# Mutations in a nanobody against a DivIVA domain-containing protein

The target is a DivIVA domain-containing protein from Actinomycetes.

Target sequence: MSQYFQVGKVDLWNPSNRVAELFVRTSEAVAPLVGVPTGIGPMRADDYEIDLDVFVGFVDALVSQYRRSSHPILRSLLEGFLATALVLVDRADRDLPALRADAPLDPRDVSVGADGISPLGDAERLKQLAVAQARAMPR

Starting nanobody, numbered sequentially along the chain: QVQLQESGGGLVQPGGSLRLSCAASGFTSSIFVMRWYRQAPGEEREFVAFIKMLLGTTNYADSVKGRFTISRDNGKNTLYLQMNSLKPEDTAVYFCVAILDNRGESWGQGTQVTVSS

Backbone model:
Amino acid sequence: MSQYFQVGKVDLWNPSNRVAELFVRTSEAVAPLVGVPTGIGPMRADDYEIDLDVFVGFVDALVSQYRRSSHPILRSLLEGFLATALVLVDRADRDLPALRADAPLDPRDVSVGADGISPLGDAERLKQLAVAQARAMPR
Amino acid sequence: QVQLQESGGGLVQPGGSLRLSCAASGFTSSIFVMRWYRQAPGEEREFVAFIKMLLGTTNYADSVKGRFTISRDNGKNTLYLQMNSLKPEDTAVYFCVAILDNRGESWGQGTQVTVSS
Repeated sequence: MSQYFQVGKVDLWNPSNRVAELFVRTSEAVAPLVGVPTGIGPMRADDYEIDLDVFVGFVDALVSQYRRSSHPILRSLLEGFLATALVLVDRADRDLPALRADAPLDPRDVSVGADGISPLGDAERLKQLAVAQARAMPR
Repeated sequence: QVQLQESGGGLVQPGGSLRLSCAASGFTSSIFVMRWYRQAPGEEREFVAFIKMLLGTTNYADSVKGRFTISRDNGKNTLYLQMNSLKPEDTAVYFCVAILDNRGESWGQGTQVTVSS
């Protein structure tokens, strides 16, 4: 039993029903933090249609909040959702301005800072988590 | 829109290395994916590697895995292809390609790589 997150005819992610529902409900729970719509439409025939421009704007605003916040619990609660959402944005071939600063060119540099660990709230940490999560996100 | 200029091609012996560069200019913020393709005389163009800009996600053709590395310059709009352990079958014109947010493509002029004894 699985559902699709789609942009038009393009499938981005095919999670189980339980995981899909959790992602959607989490998006609704965090949306008030940034005051914009999520861009995730209602489920129809086991699919969620994503309004890509709205969704990208929503995710970008949350990334900005994640990076600028001084609250470690807020960052921790957002992190898993954001890593998953970044995979969707990446699969839709879109970018996030809030993540662009200081991006390394070499994929080997992306996974490790000078001290070997990217801290909570850092853009590089979100990217590392997203890369790892993508392996468990079937299309 | 976006202009691409390749460089770094040349003649090299088997087992040698080359580093190709692709400088992007223009409206480079619209680039989502950068790719390398190659084409030998009389053959169809062949995918070599890509990198997605958001997460740095890479992929390689089976024929080059472990030998070639795609990367980009931090804070610059330059794409690289490090080619190691070169073989005669790697001889081709190498093209840099940018995939844009409107799904358009921008192609470079190509740079010749020749691997010969």

All structures and binding outcomes here are computed predictions, not experimental measurements.

## Candidate 1: arginine 103 to lysine

This mutation scores level with the starting design, which remains the incumbent. In the binder's CDR3 loop, Arg103 only grazes target Ala92 and Asp93. With lysine the pose shifts and the side chain finds no lasting partner, but there is apparently little to lose.

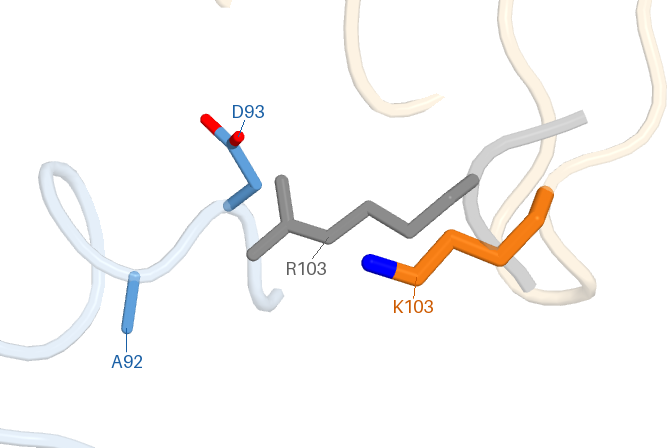
Arginine 103 (gray) to lysine (orange), with target Ala92 and Asp93 (blue). These views use one predicted model apiece and draw its polar contacts as dashes; the text counts only contacts that most of the models share.

## Candidate 2: phenylalanine 32 to leucine

Predicted binding is essentially unchanged, and the mutation is not kept. The binder's Phe32, in CDR1, lies against target loop residues Asp93, Arg94 and Asp95. Leucine reaches only Asp95, suggesting that the ring's wider coverage is dispensable.

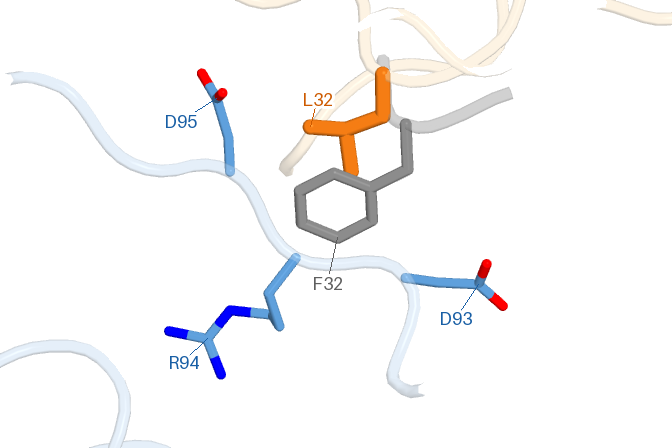
Phenylalanine 32 to leucine, beside target Asp93, Arg94 and Asp95.

## Candidate 3: isoleucine 51 to valine, leucine 54 to glutamate

The pair scores far below the incumbent, with no reliable pose. Both sites are in CDR2: Ile51 has no steady partner, whereas Leu54 rests against target Val89, Asp90, Asp95, Leu96 and Leu99. A carboxylate probably fits badly among these aliphatic and acidic groups, though the mutations are not separated.

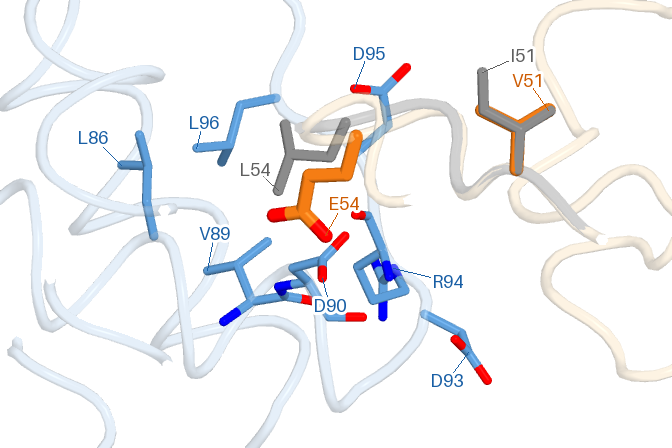
Leucine 54 to glutamate and isoleucine 51 to valine, overlaid on the earlier pose near target Asp90 and Asp95.

## Candidate 4: phenylalanine 32 to arginine, threonine 57 to asparagine

This candidate is a much poorer predicted binder and cannot be placed confidently. Arginine replaces the ring lying along target Asp93 to Asp95, while the binder's Thr57, in CDR2, only brushes target Asp90 in the incumbent. Nearby acids evidently do not guarantee that a positive charge will fit.

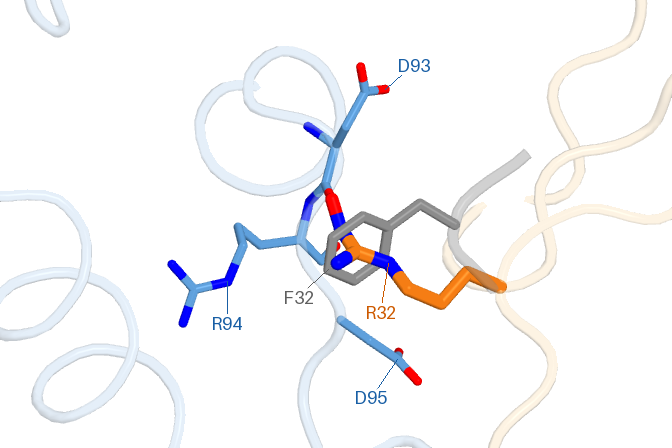
Phenylalanine 32 to arginine, with target Asp93, Arg94 and Asp95.

## Candidate 5: valine 33 to alanine, leucine 55 to arginine

These mutations are computed to be strongly unfavorable, leaving no dependable pose. The binder's Val33, in CDR1, scarcely reaches target Asp93, but Leu55, in CDR2, nestles against the target's helical residues Leu86, Asp90, Lys127 and Ala130. Burying a charge there is the likelier problem.

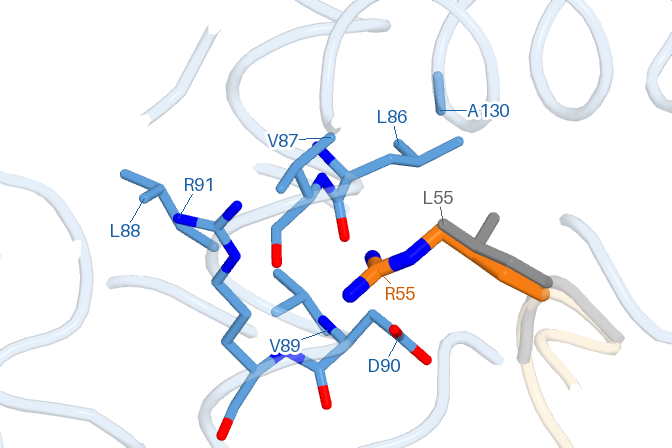
Leucine 55 to arginine, overlaid on the earlier pose near target Leu86, Asp90 and Ala130.

## Candidate 6: leucine 54 to glutamine

The modelled interaction gets much stronger, and this candidate becomes the incumbent. Glutamine gives up leucine's contacts with target Val89 and Asp90, keeps Asp95 and Leu99, and hydrogen-bonds to the Leu96 backbone, which a hydrocarbon side chain cannot do. The pose also shifts, and the binder's Asp101, in CDR3, gains a salt bridge with target Arg100. Both new polar contacts may contribute.

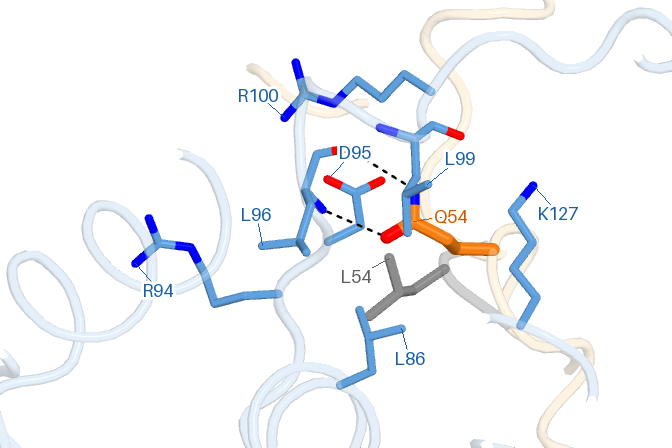
Leucine 54 to glutamine, among target Asp95, Leu96, Leu99 and Arg100.

## Candidate 7: glutamine 54 to aspartate

Aspartate scores far below the new incumbent, and its pose is uncertain. Shorter than glutamine and lacking a side-chain hydrogen-bond donor, it probably loses the link to the target's Leu96 backbone while bringing negative charge toward Asp95.

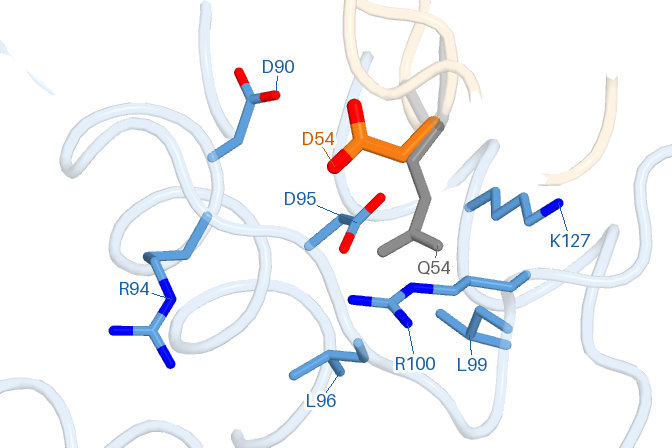
Glutamine 54 to aspartate, overlaid on the earlier pose near target Asp95, Leu96 and Leu99.

## Candidate 8: threonine 28 to arginine, serine 29 to glutamate, leucine 55 to glutamate

This variant is expected to be a far weaker binder and has no trustworthy pose. In the incumbent's CDR1, Thr28 makes no steady contact and Ser29 only skims target Arg100 and Asp102. Suspicion therefore falls mainly on charging position 55, where leucine meets the target's helical surface.

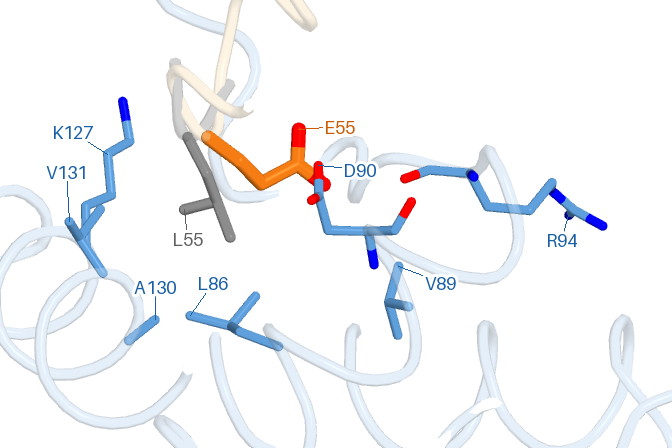
Leucine 55 to glutamate, overlaid on the earlier pose near target Leu86, Asp90 and Lys127.

## Candidate 9: phenylalanine 32 to isoleucine, glutamine 54 to asparagine, aspartate 101 to asparagine

The modelled interaction gets much weaker. The binder's Asn54, one methylene shorter than glutamine, bonds to the backbone of target Arg94 instead of Leu96. Its Asn101 loses the salt bridge to target Arg100, and its Ile32 misses target Arg94. Any of these changes could contribute.

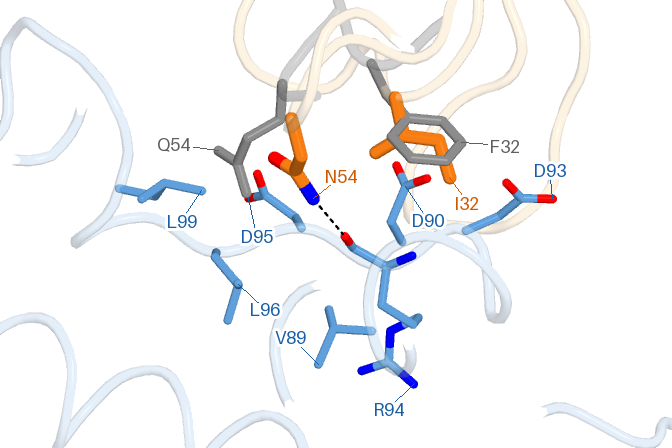
Glutamine 54 to asparagine and phenylalanine 32 to isoleucine, along target Asp93 to Leu96.

## Candidate 10: phenylalanine 32 to lysine, glutamine 54 to leucine, leucine 55 to aspartate

Together these score far below the incumbent, without a credible pose. The amide that bonds to target Leu96 disappears, and two nonpolar packing residues become charged. Aspartate at binder position 55 may also repel target Asp90.

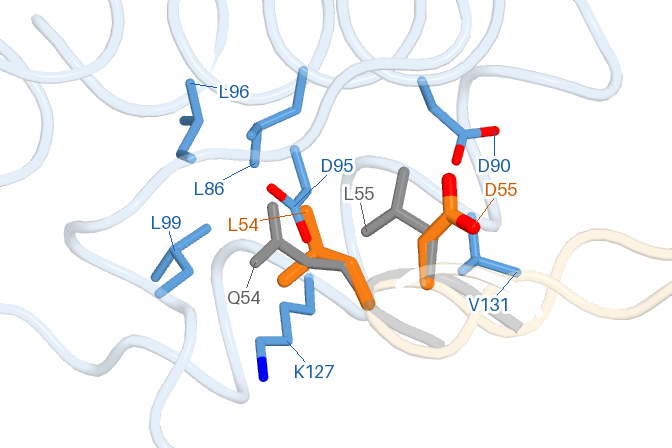
Leucine 55 to aspartate and glutamine 54 to leucine, overlaid on the earlier pose near target Leu86, Asp90 and Leu96.

## Candidate 11: phenylalanine 32 to valine, aspartate 101 to arginine

The pair is computed to be about neutral, so the incumbent stays. Valine retains contact with target Arg94 and Asp95. Arginine forms a salt bridge with target Asp95 but sits near the like charge of Arg100, aspartate's former partner. Elsewhere, binder Val33 and Lys52 settle against target Asp93 and Asp90 respectively, and binder Arg35 pairs with Asp93. Gains and losses may cancel.

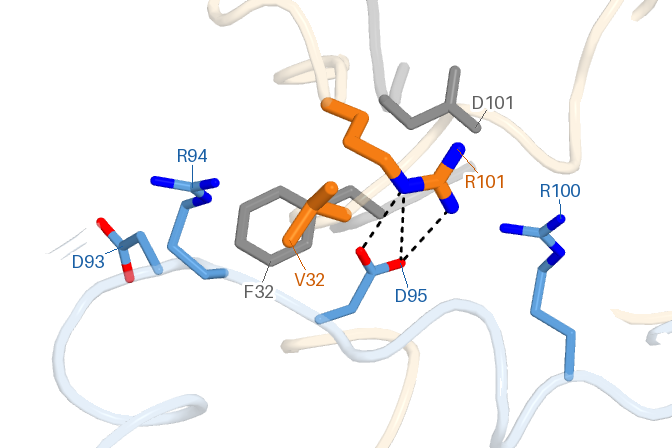
Phenylalanine 32 to valine and aspartate 101 to arginine, with target Arg94, Asp95 and Arg100.

## Candidate 12: leucine 55 to glycine, aspartate 101 to glycine

A far poorer predicted binder results, with no reliable placement. The glycines remove the side chains that cover target Leu86 and Ala130 and pair with Arg100. They may also loosen both binder loops.

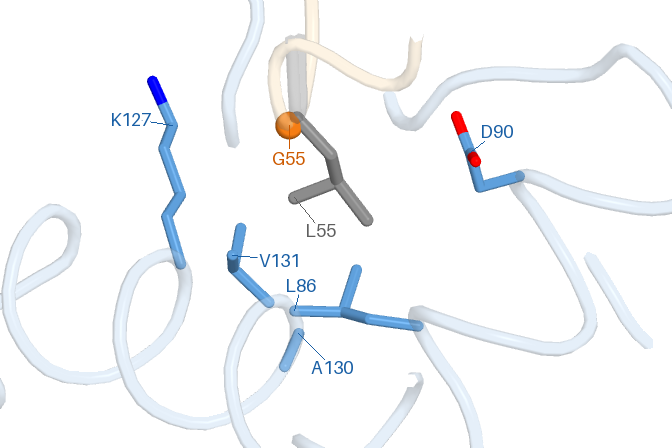
Leucine 55 to glycine, overlaid on the earlier pose near target Leu86, Lys127 and Ala130.

## Candidate 13: phenylalanine 32 to arginine, lysine 52 to tyrosine

This combination is computed to be highly unfavorable, and its pose is unresolved. The incumbent's Lys52, in CDR2, forms a salt bridge with target Asp93 and a hydrogen bond to the Asp90 backbone. Tyrosine cannot supply that charge, though arginine at binder position 32 may share the blame.

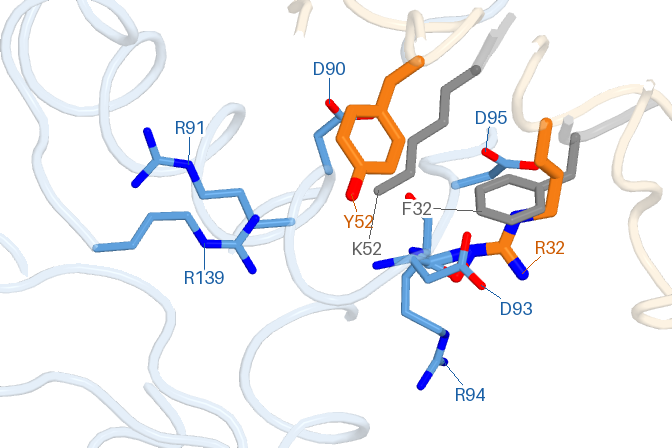
Phenylalanine 32 to arginine and lysine 52 to tyrosine, near target Asp90, Asp93 and Arg94.

## Candidate 14: glutamine 54 to leucine, glycine 104 to threonine

The candidate scores below the incumbent. Leucine regains contact with target Val89 and Asp90 but forfeits the backbone hydrogen bond, and binder Phe32 slips off target Arg94. Neither residue at CDR3 position 104 steadily touches the target, so losing glutamine is the more plausible cause.

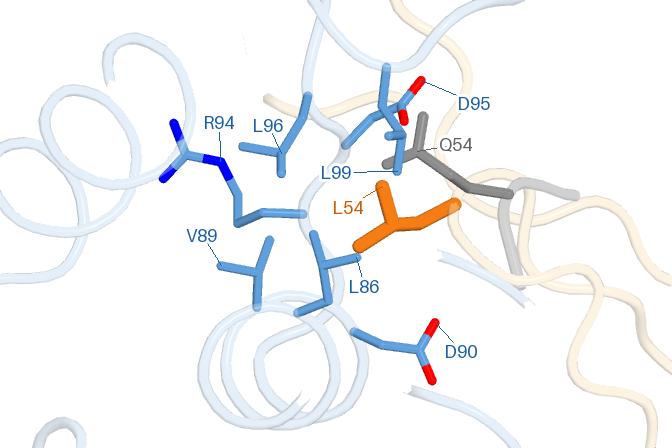
Glutamine 54 to leucine, among target Val89, Asp90, Leu96 and Leu99.

## Candidate 15: phenylalanine 32 to valine, valine 33 to isoleucine

This is a better predicted binder, and both mutations are carried forward. The binder's Val32 covers target Arg94 and Asp95, while the longer Ile33 reaches target Asp93, where valine had no steady contact. Binder Lys52 also gains packing against target Asp90. The two CDR1 neighbors appear to share the surface that the ring covered alone.

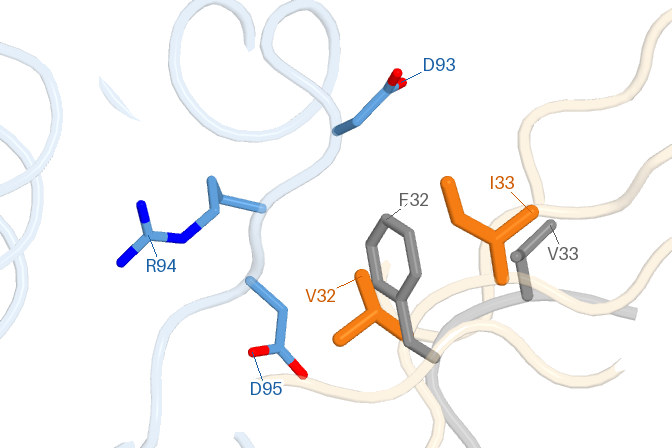
Phenylalanine 32 to valine and valine 33 to isoleucine, along target Asp93 to Asp95.

## Candidate 16: glutamine 54 to leucine, threonine 58 to isoleucine, aspartate 101 to glutamine

Much weaker binding is expected. The hydrogen bond to target Leu96 and the salt bridge to Arg100 both vanish, as does the packing of binder Val32 and Lys52 against target Asp95 and Asp90 respectively. CDR2 position 58 has no steady contact either way. Leucine's broader packing apparently cannot compensate.

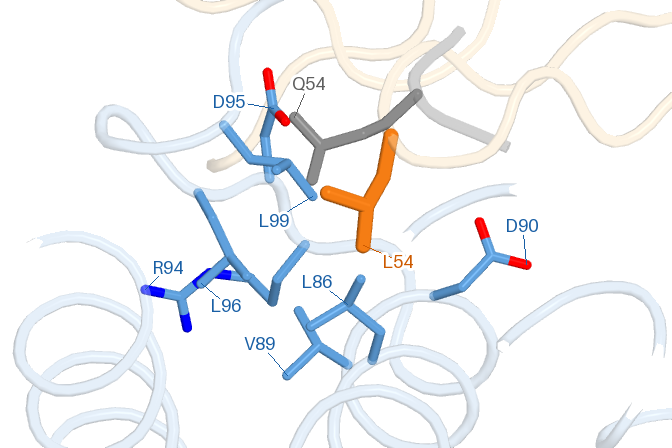
Glutamine 54 to leucine, beside target Val89, Asp95, Leu96 and Leu99.

## Candidate 17: isoleucine 99 to leucine, aspartate 101 to arginine, glycine 104 to threonine

These CDR3 mutations score above the incumbent and are all kept. Arginine again trades a salt bridge with target Arg100 for one with Asp95, while staying near Arg100. The binder's Leu99 just grazes target Asp93, and its Thr104 has no steady partner. The contacts do not clearly explain the gain, and no single mutation can be credited.

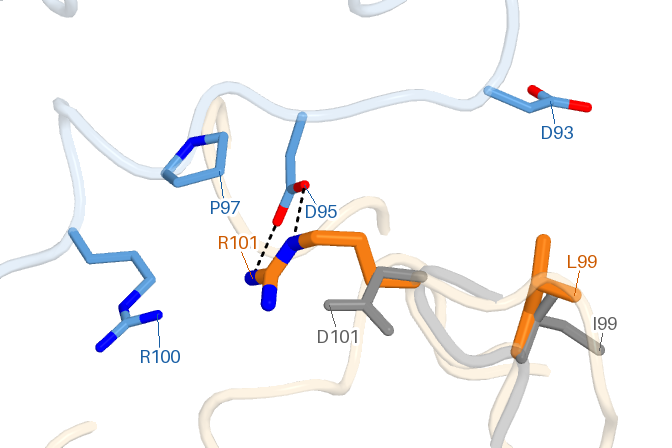
Aspartate 101 to arginine and isoleucine 99 to leucine, with target Asp93, Asp95 and Arg100.

## The resulting design

Candidate 17 is the best overall, a far better predicted binder than the start, with a confidently modelled interface. It carries Val32, Ile33, Gln54, Leu99, Arg101 and Thr104.

Final sequence: QVQLQESGGGLVQPGGSLRLSCAASGFTSSIVIMRWYRQAPGEEREFVAFIKMQLGTTNYADSVKGRFTISRDNGKNTLYLQMNSLKPEDTAVYFCVALLRNRTESWGQGTQVTVSS

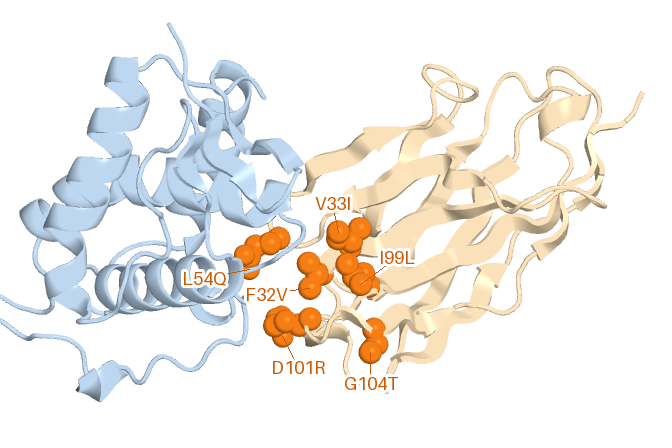
The final complex, with the target pale blue, the binder pale orange and side chains that differ from the start as orange spheres.

## What the target asks of a binder

The predictions favor an interface centered on the binder's CDR2. Position 54 suits glutamine, a neutral amide long enough to reach the target's Leu96 backbone. Position 55 suits a hydrophobic leucine against target Leu86 and Ala130, and position 52 a positive lysine for target Asp93, although both are varied only alongside other sites. In the final model, binder Thr57 adds a hydrogen bond to target Asp90.

In CDR1, the aliphatic pair Val32 and Ile33 is favored along target Asp93 to Asp95, with no need for an aromatic ring. In CDR3, position 101 appears to prefer a salt bridge, through either aspartate to target Arg100 or arginine to target Asp95. Binder Arg103 pairs with target Asp53 in the final model, despite lying near target Arg94.

The predictions argue against acidic or shortened side chains at binder position 54. Less directly, because the evidence comes from combined mutations, they disfavor charge or glycine at 55, positive charge at 32, losing the lysine at 52 and neutral residues at 101.